Student: How does a small helical binder grip a patch of loops where exposed hydrophobic side chains lie among charged and polar ones? The target is the chloroplast thylakoid lumenal 15 kDa protein 1 of Arabidopsis thaliana.

Target sequence: FKGGGPYGQGVTRGQDLSGKDFSGQTLIRQDFKTSILRQANFKGAKLLGASFFDADLTGADLSEADLRGADFSLANVTKVNLTNANLEGATVTGNTSFKGSNITGADFTDVPLRDDQRVYLCKVADGVNATTGNATRDTLLCN

Starting minibinder, 64 residues: QRTEEEIREIRRPMVDVFDELLEQNPNLTAEQIAALLKALRPEFKDVDDSFIKETFEAYIASRR

This is the structural model for those sequences.
């Protein structure tokens, strides 16, 4: 792990941080662009406005994370635990894939989605976000 | 056919160069970015211009 200052802004871009434990950390606006974060632990992290542009999050744990305004454009978000995450206003431009991810209780309020993304997410949506009180299906506009 | 991981390996150094170029001239177009990227980094000379432009446009859109 290179550039390991306590808050790491700008020092986490392009790094291999696989398996790293960030749980509960305050990482507001943290720059993870192009990083490798396979199986990284972000459980309960505060990631408001963080950028995961073109990052590999395969198998990561983002459960209970505050991801409001986070950027997942071109990211690999497959097999990710997103249970109870707050993704309000997050960006998923490009080919962001959620295949195999657990989105139970995730809040997708104001997330722009392509039709194919929405169709897939609606097939697997379930639950209610414990913090926002919004049902995942409602936030995806499923119906 | 390239895997998704191989594609990301190609894009990773691009993003750093995008930021460097935009810091010097924030008004660069996608065409100018592709030309400058190839001039600065010979490893991109065989990368399709359309791939570079699409990556750059996704990057600009993600910045809000």
């Amino acid at each position: 792990f290179k550039g390991g200052g306590p808050y790491g802004q700008g020092v986490t871009r392009g790094q291999d941080l696989s398996g790293k434990d960030f749980s509960g950390q305050t990482l507001i606006r943290q720059d993870f662009k192009t990083s490798i974060l396979r199986q990284a632990n972000f459980k309960g992290a505060k990631l408001l406005g963080a950028s995961f542009f073109d990052a590999d999050l395969t198998g990561a744990d983002l459960s209970e994370a505050d991801l409001r305004g986070a950027d997942f454009s071109l990211a690999n978000v497959t097999k990710v635990n997103l249970t109870n995450a707050n993704l309000e206003g997050a960006t998923v431009t490009g080919n962001t894939s959620f295949k195999g991810s657990n989105i139970t209780g995730a809040d997708f309020t104001d997330v722009p989605l392509r039709d194919d993304q929405r169709v897939y997410l609606c097939k697997v949506a379930d639950g209610v976000n414990a913090t926002t009180g919004n049902a995942t299906r409602d936030t995806l506009l499923c119906n | 056919q390239r895997t998704e991981e191989e594609i990301r390996e190609i894009r990773r150094p691009m993003v750093d160069v995008f930021d460097e170029l935009l810091e010097q001239n924030p008004n660069l177009t996608a065409e100018q970015i592709a030309a400058l990227l190839k001039a600065l980094r010979p490893e991109f000379k065989d990368v399709d211009d359309s791939f570079i432009k699409e990556t750059f446009e996704a990057y600009i859109a993600s910045r809000r």

Tutor: In general, it has to cover the hydrophobic groups while giving partners to any polar groups it cuts off from water. All the structures and binding effects we discuss are computed predictions, not measurements.

Student: The first design changes arginine 8 to tyrosine and arginine 11 to asparagine, in the binder's helix 1. How does it fare?

Tutor: It ranks worse than the parent, meaning the best design so far, here the starting sequence. Neither has a reliable placement on the target, so contacts cannot explain the difference.

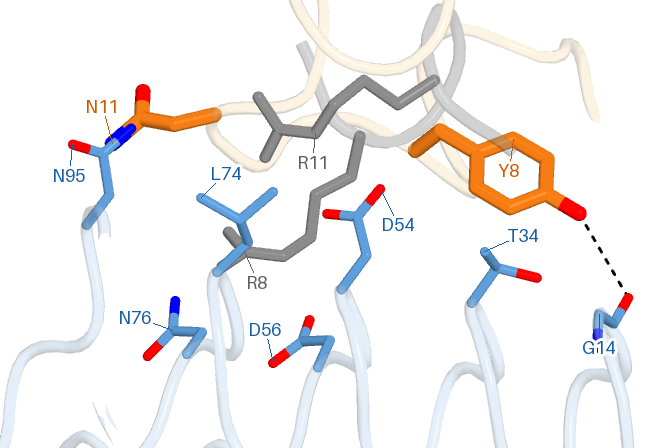
Arginine 8 to tyrosine and arginine 11 to asparagine near target Thr34, Asp54 and Leu74, with old side chains gray, new ones orange and target residues blue. Throughout, dashed lines are the polar contacts of just the one model drawn; some don't hold up in repeat predictions, and the text doesn't count them.

Student: What about arginine 11 to asparagine with aspartate 16 to glutamate, also in helix 1?

Tutor: That underperforms in silico too, and the parent stays. The pose is still uncertain, and although both designs share Asn11, neither tests it alone.

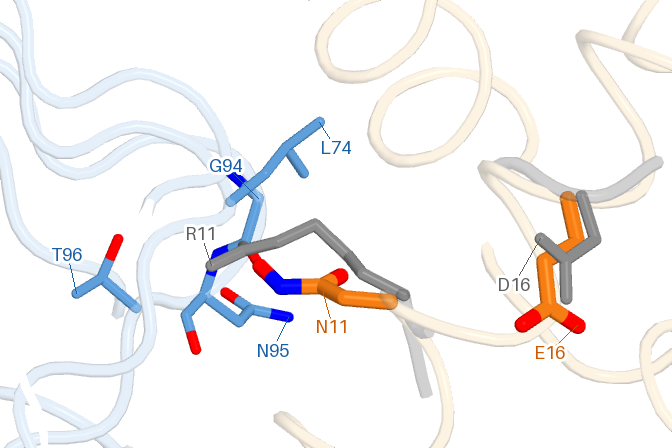
Arginine 11 to asparagine and aspartate 16 to glutamate, with the old binder laid onto the new pose and target Leu74, Gly94 and Asn95 shown.

Student: And valine 15 to leucine in helix 1, with alanine 61 to isoleucine in helix 3?

Tutor: This design ranks better and becomes the parent. A credible pose emerges, with Leu15 lying against target Lys33 and Phe53, while Ile61 only grazes target Thr91. Leucine reaches farther than valine, which plausibly suits the aromatic ring and the hydrocarbon stem of the lysine, but either mutation could contribute.

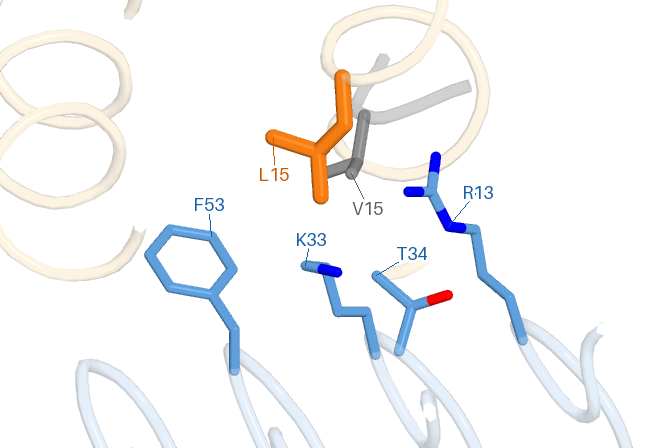
Valine 15 to leucine, beside target Lys33 and Phe53.

Student: Next come isoleucine 33 to alanine in helix 2 and alanine 58 to isoleucine in helix 3.

Tutor: Together they outperform the parent by a wide margin in silico, and both are kept. Binder position 33 has no lasting target contact before or after. Ala58 already touches target Phe53 and Leu74, and Ile58 extends that packing to Thr93. The larger side chain probably fills this hydrophobic patch more fully, though its effect is not isolated.

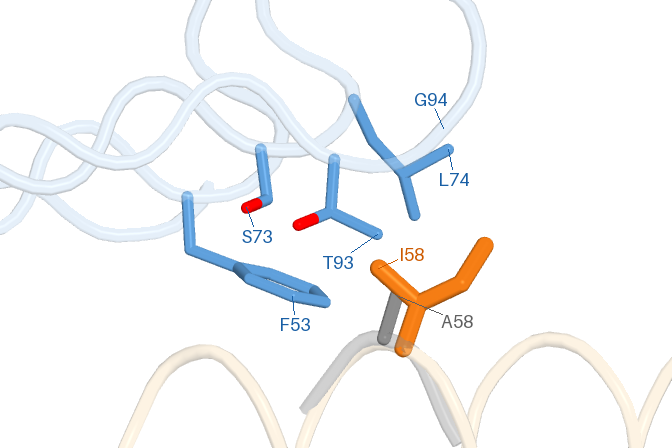
Alanine 58 to isoleucine, among target Phe53, Leu74 and Thr93.

Student: What follows from glutamate 5 to aspartate in helix 1 and glutamate 57 to isoleucine in helix 3?

Tutor: The design ranks better, so both carry forward. The contacts do not explain why. Binder residue 5 remains a negative charge near target Asp56, residue 57 holds no stable contact in either form, and binder Arg8 loses a salt bridge to target Asp54.

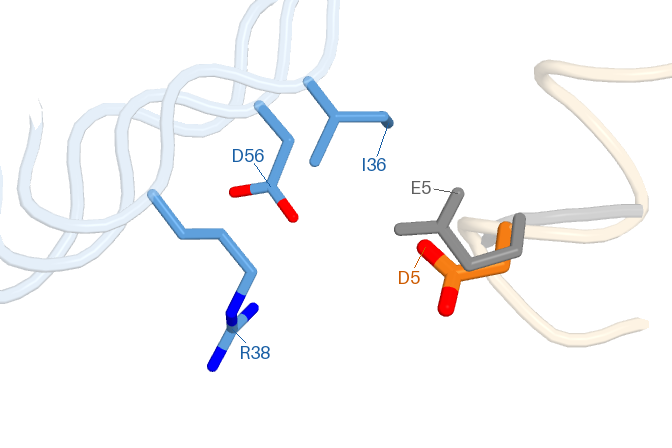
Glutamate 5 to aspartate, near target Ile36, Arg38 and Asp56.

Student: Suppose helix 1 takes arginine 12 to tyrosine and aspartate 16 to glutamate.

Tutor: Then it ranks far worse. In the parent, Arg12 rests on target Gly14 and Thr34 and hydrogen-bonds to Thr34, including its backbone, while Asp16 forms a salt bridge with target Arg13. The new design has no dependable pose. Glutamate keeps the charge, so the rigid tyrosine ring is a suspect, but this pair cannot settle that.

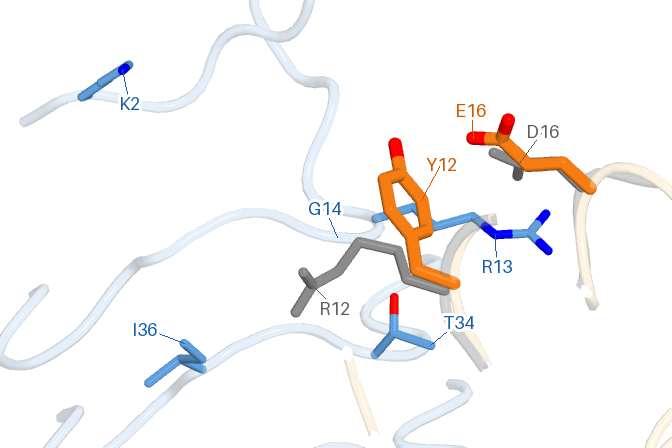
Arginine 12 to tyrosine and aspartate 16 to glutamate, with target Arg13, Gly14 and Thr34.

Student: How about arginine 2 to tyrosine, in the opening loop, and proline 13 to glycine, in helix 1?

Tutor: The pair underperforms in silico. Neither position engages the target steadily, yet binder Arg8 loses its packing against target Ile36 and Asp54, gaining a salt bridge to Asp56, and binder Arg12 loses its bond to the Thr34 backbone. Flexible glycine may alter how the helix sits.

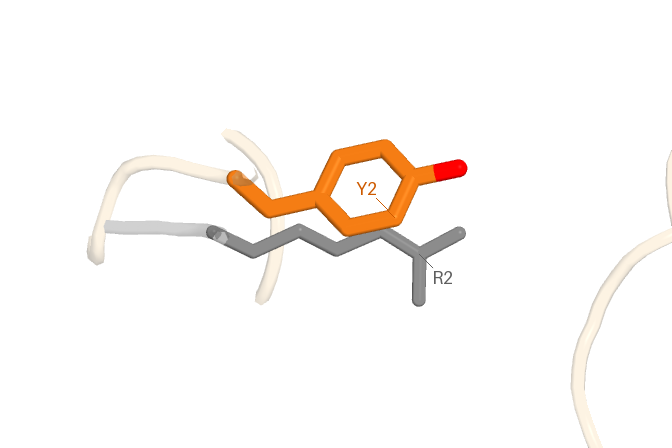
Arginine 2 to tyrosine, with no target residue close enough to draw.

Student: And arginine 2 to tyrosine combined with arginine 12 to tyrosine?

Tutor: That ranks far worse. The parent's Arg12 contacts with target Gly14 and Thr34 give way to an unresolved pose. Both designs containing Tyr12 behave this way, strengthening the inference that a bulky ring fits poorly against these loops.

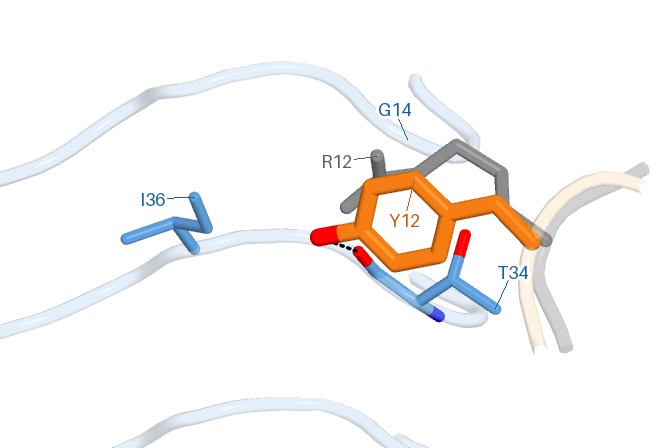
Arginine 12 to tyrosine, near target Gly14, Thr34 and Ile36.

Student: What happens with glutamate 4 to proline, early in helix 1, and aspartate 48 to proline, in a loop?

Tutor: The ranking is essentially unchanged, and neither is adopted. Pro4 gives up the hydrogen bond from Glu4 to target Asn76, and position 48 has no regular contact either way. Elsewhere, binder Leu15 gains packing with target Thr34, and binder Arg64 bonds to target Thr91. The Asn76 bond therefore seems dispensable, or at least replaceable.

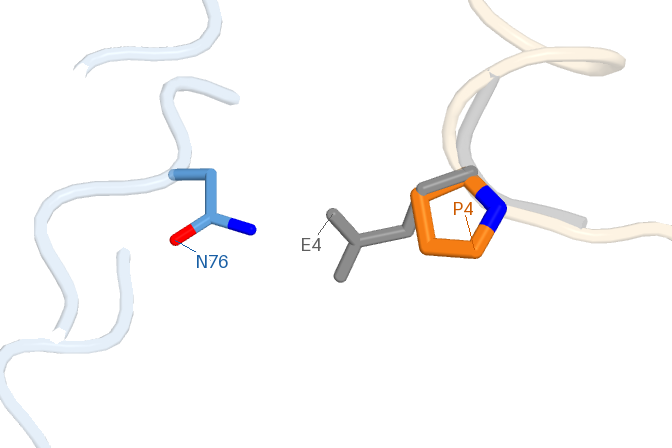
Glutamate 4 to proline, beside target Asn76.

Student: Then consider glutamate 4 to proline with arginine 12 to lysine.

Tutor: This one ranks worse. Lys12 still lies on target Gly14 and Thr34, but bonds to the Gly14 backbone instead of Thr34. The Asn76 bond goes, as does binder Arg8's packing with target Ile36 and Asp54, although binder Leu15 and Thr55 gain contacts. Since Pro4 is tolerated in the previous design, lysine is the likelier cause, suggesting that positive charge alone is insufficient.

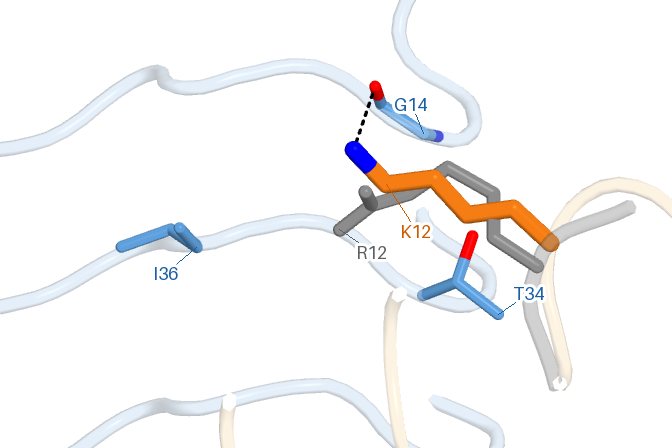
Arginine 12 to lysine, with target Gly14, Thr34 and Ile36.

Student: What of arginine 12 to leucine, with asparagine 27 to glycine in a loop?

Tutor: It comes out about level with the parent, which is retained. Leu12 nestles against target Arg13, Gly14 and Thr34 without arginine's hydrogen bonds, and binder Arg8 loses packing with target Thr34, Ile36 and Asp54. Position 27 makes no persistent contact in either form. Apparently a well-fitting aliphatic side chain can stand in for Arg12's charge and hydrogen bonds.

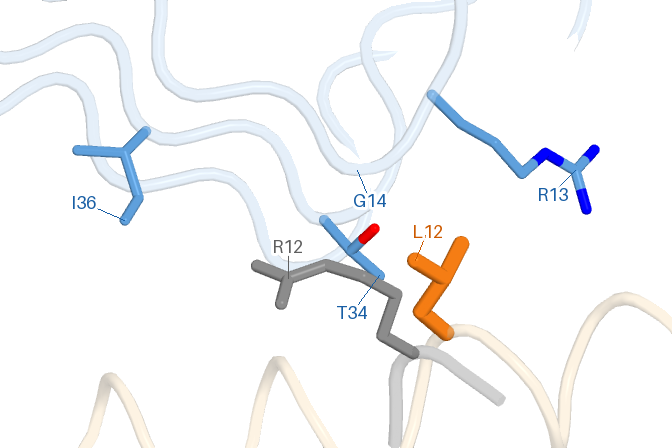
Arginine 12 to leucine, beside target Arg13, Gly14 and Thr34.

Student: How do aspartate 16 to tyrosine and, in helix 3, tyrosine 59 to aspartate compare?

Tutor: They underperform severely in silico. The mutations remove both the acid that pairs with target Arg13 and the ring that covers target Lys33 and Phe53, and the binder can no longer be placed reliably. Either loss could be responsible.

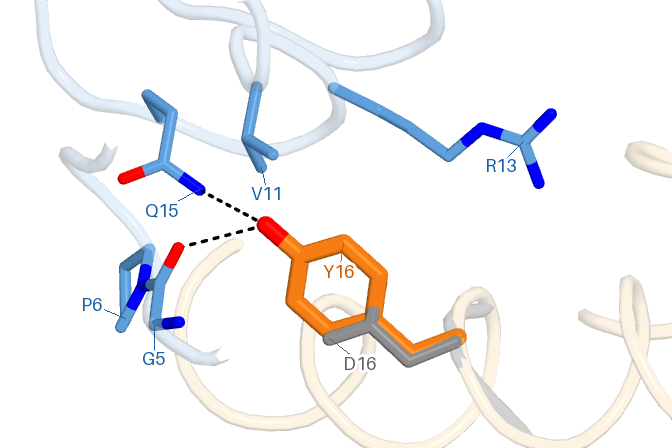
Aspartate 16 to tyrosine, with the old binder laid onto the new pose, near target Val11, Arg13 and Gln15.

Student: And arginine 12 to serine, with leucine 36 to alanine in helix 2?

Tutor: The design ranks far worse, and its pose is uncertain. Serine may be too short to span target Gly14 and Thr34 as arginine does. Binder Leu36 has no sustained target contact in the parent, but shrinking it could disturb the binder's own fold.

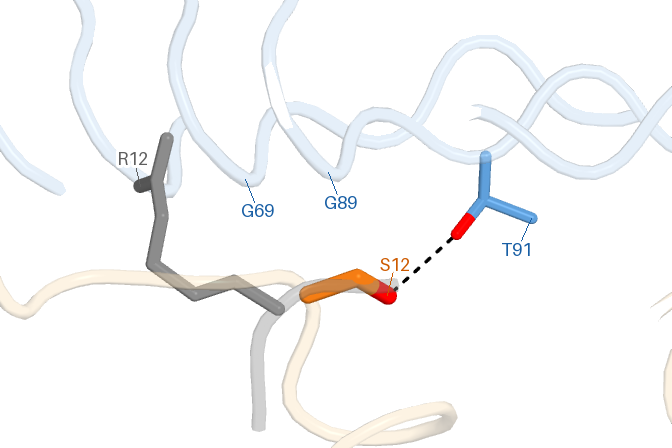
Arginine 12 to serine, with the old binder laid onto the new pose, near target Gly69, Gly89 and Thr91.

Student: What about arginine 8 to lysine, with arginine 64 to glutamine at the binder's tail?

Tutor: In silico, it underperforms heavily. Arg8 spreads across target Thr34, Ile36, Asp54 and Asp56 and bonds to the Asp54 backbone. Lys8 adds a salt bridge to Asp54 and a bond to the Leu74 backbone, but leaves Thr34 and Ile36. Binder Glu4 and Arg12 also lose contacts, while neither residue at 64 holds the target. Arginine's broad, flat end may matter more than the added bonds, though it is not tested alone.

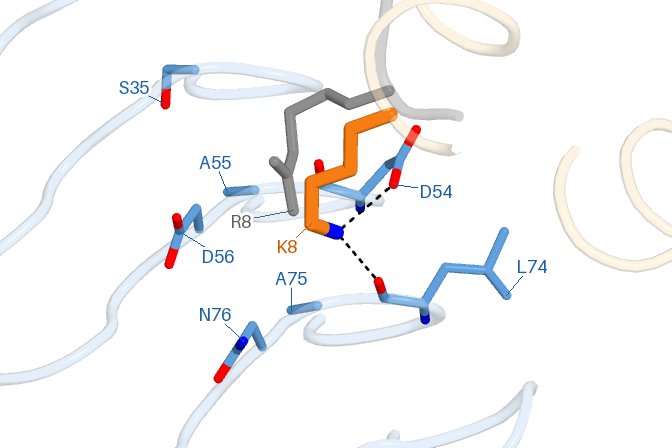
Arginine 8 to lysine, among target Asp54, Asp56 and Leu74.

Student: Where does glutamate 4 to proline with arginine 12 to aspartate land?

Tutor: It ranks far worse. No trustworthy pose remains to replace the parent's contacts with target Asn76, Gly14 and Thr34. Given the earlier tolerance of Pro4, the short, acidic Asp12 is the more probable cause, perhaps because it offers little packing surface and is costly to take out of water.

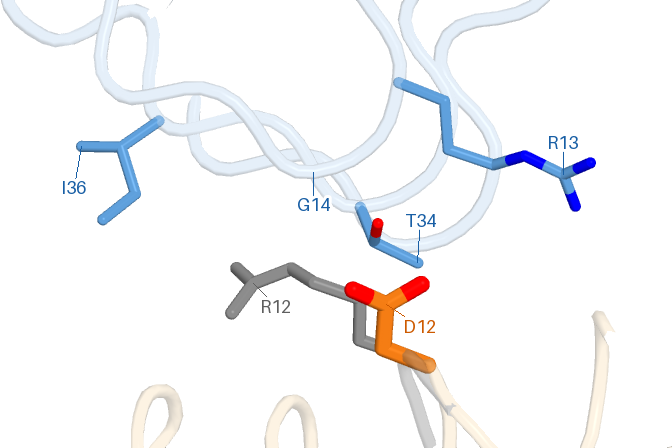
Arginine 12 to aspartate, near target Arg13, Gly14 and Thr34.

Student: And isoleucine 58 to glutamine with tyrosine 59 to leucine, both in helix 3?

Tutor: Those greatly underperform the parent in silico. Gln58 still touches target Phe53 and Leu74, trading packing against Thr93 for hydrogen bonds to Ser73 and Thr93. Leu59 keeps target Lys33 but loses Phe53, and binder Ser62 loses both Phe53 and its hydrogen bond to target Asp71. The new polar bonds seem a poor exchange for hydrophobic cover around Phe53.

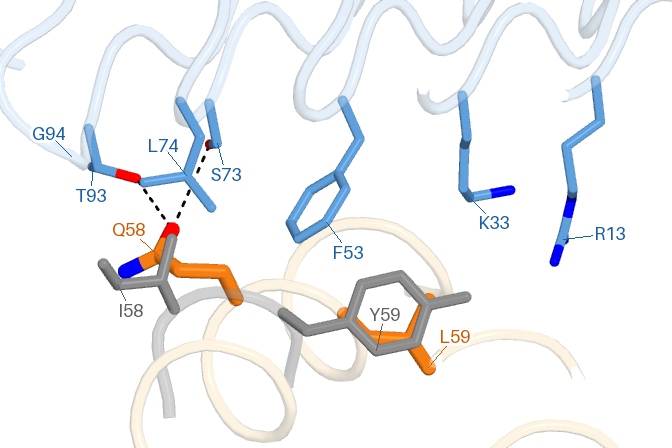
Isoleucine 58 to glutamine and tyrosine 59 to leucine, with target Lys33, Phe53, Ser73, Leu74 and Thr93.

Student: Which design is best overall?

Tutor: The fifth, which ranks far better than the start and has a confidently predicted interface. It carries valine 15 to leucine, alanine 61 to isoleucine, isoleucine 33 to alanine, alanine 58 to isoleucine, glutamate 5 to aspartate and glutamate 57 to isoleucine.

Its sequence: QRTEDEIREIRRPMLDVFDELLEQNPNLTAEQAAALLKALRPEFKDVDDSFIKETFIIYIISRR

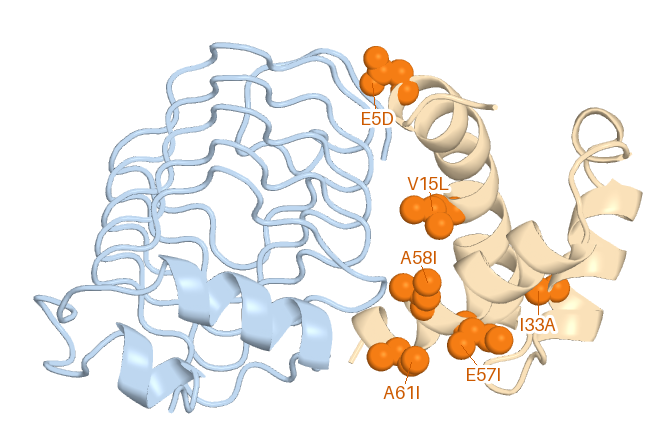
The whole final complex, with the target pale blue, the binder pale orange and side chains that differ from the start as orange spheres.

Student: So what does this target want from a binder?

Tutor: The predictions favor hydrophobic cover around target Phe53 and Leu74. The binder supplies it through aliphatic Leu15 and Ile58 and aromatic Tyr59, with small, polar Ser62 alongside bonding to target Asp71. Along helix 1, the favored design sets Arg8 across target Thr34, Ile36, Asp54 and Asp56, pairs Arg11 with target Asp54, and offers Asp16 and Asp19 to target Arg13. Binder position 12 appears to need a side chain that fits against target Gly14 and Thr34, either arginine or leucine.

The mutations come in pairs, so individual verdicts remain inferences. With that caution, the predictions favor avoiding tyrosine, serine, aspartate and, less strongly, lysine at binder position 12. They also favor keeping arginine over lysine at 8, retaining aspartate at 16, and not trading the packing at 58 and 59 for extra hydrogen bonds.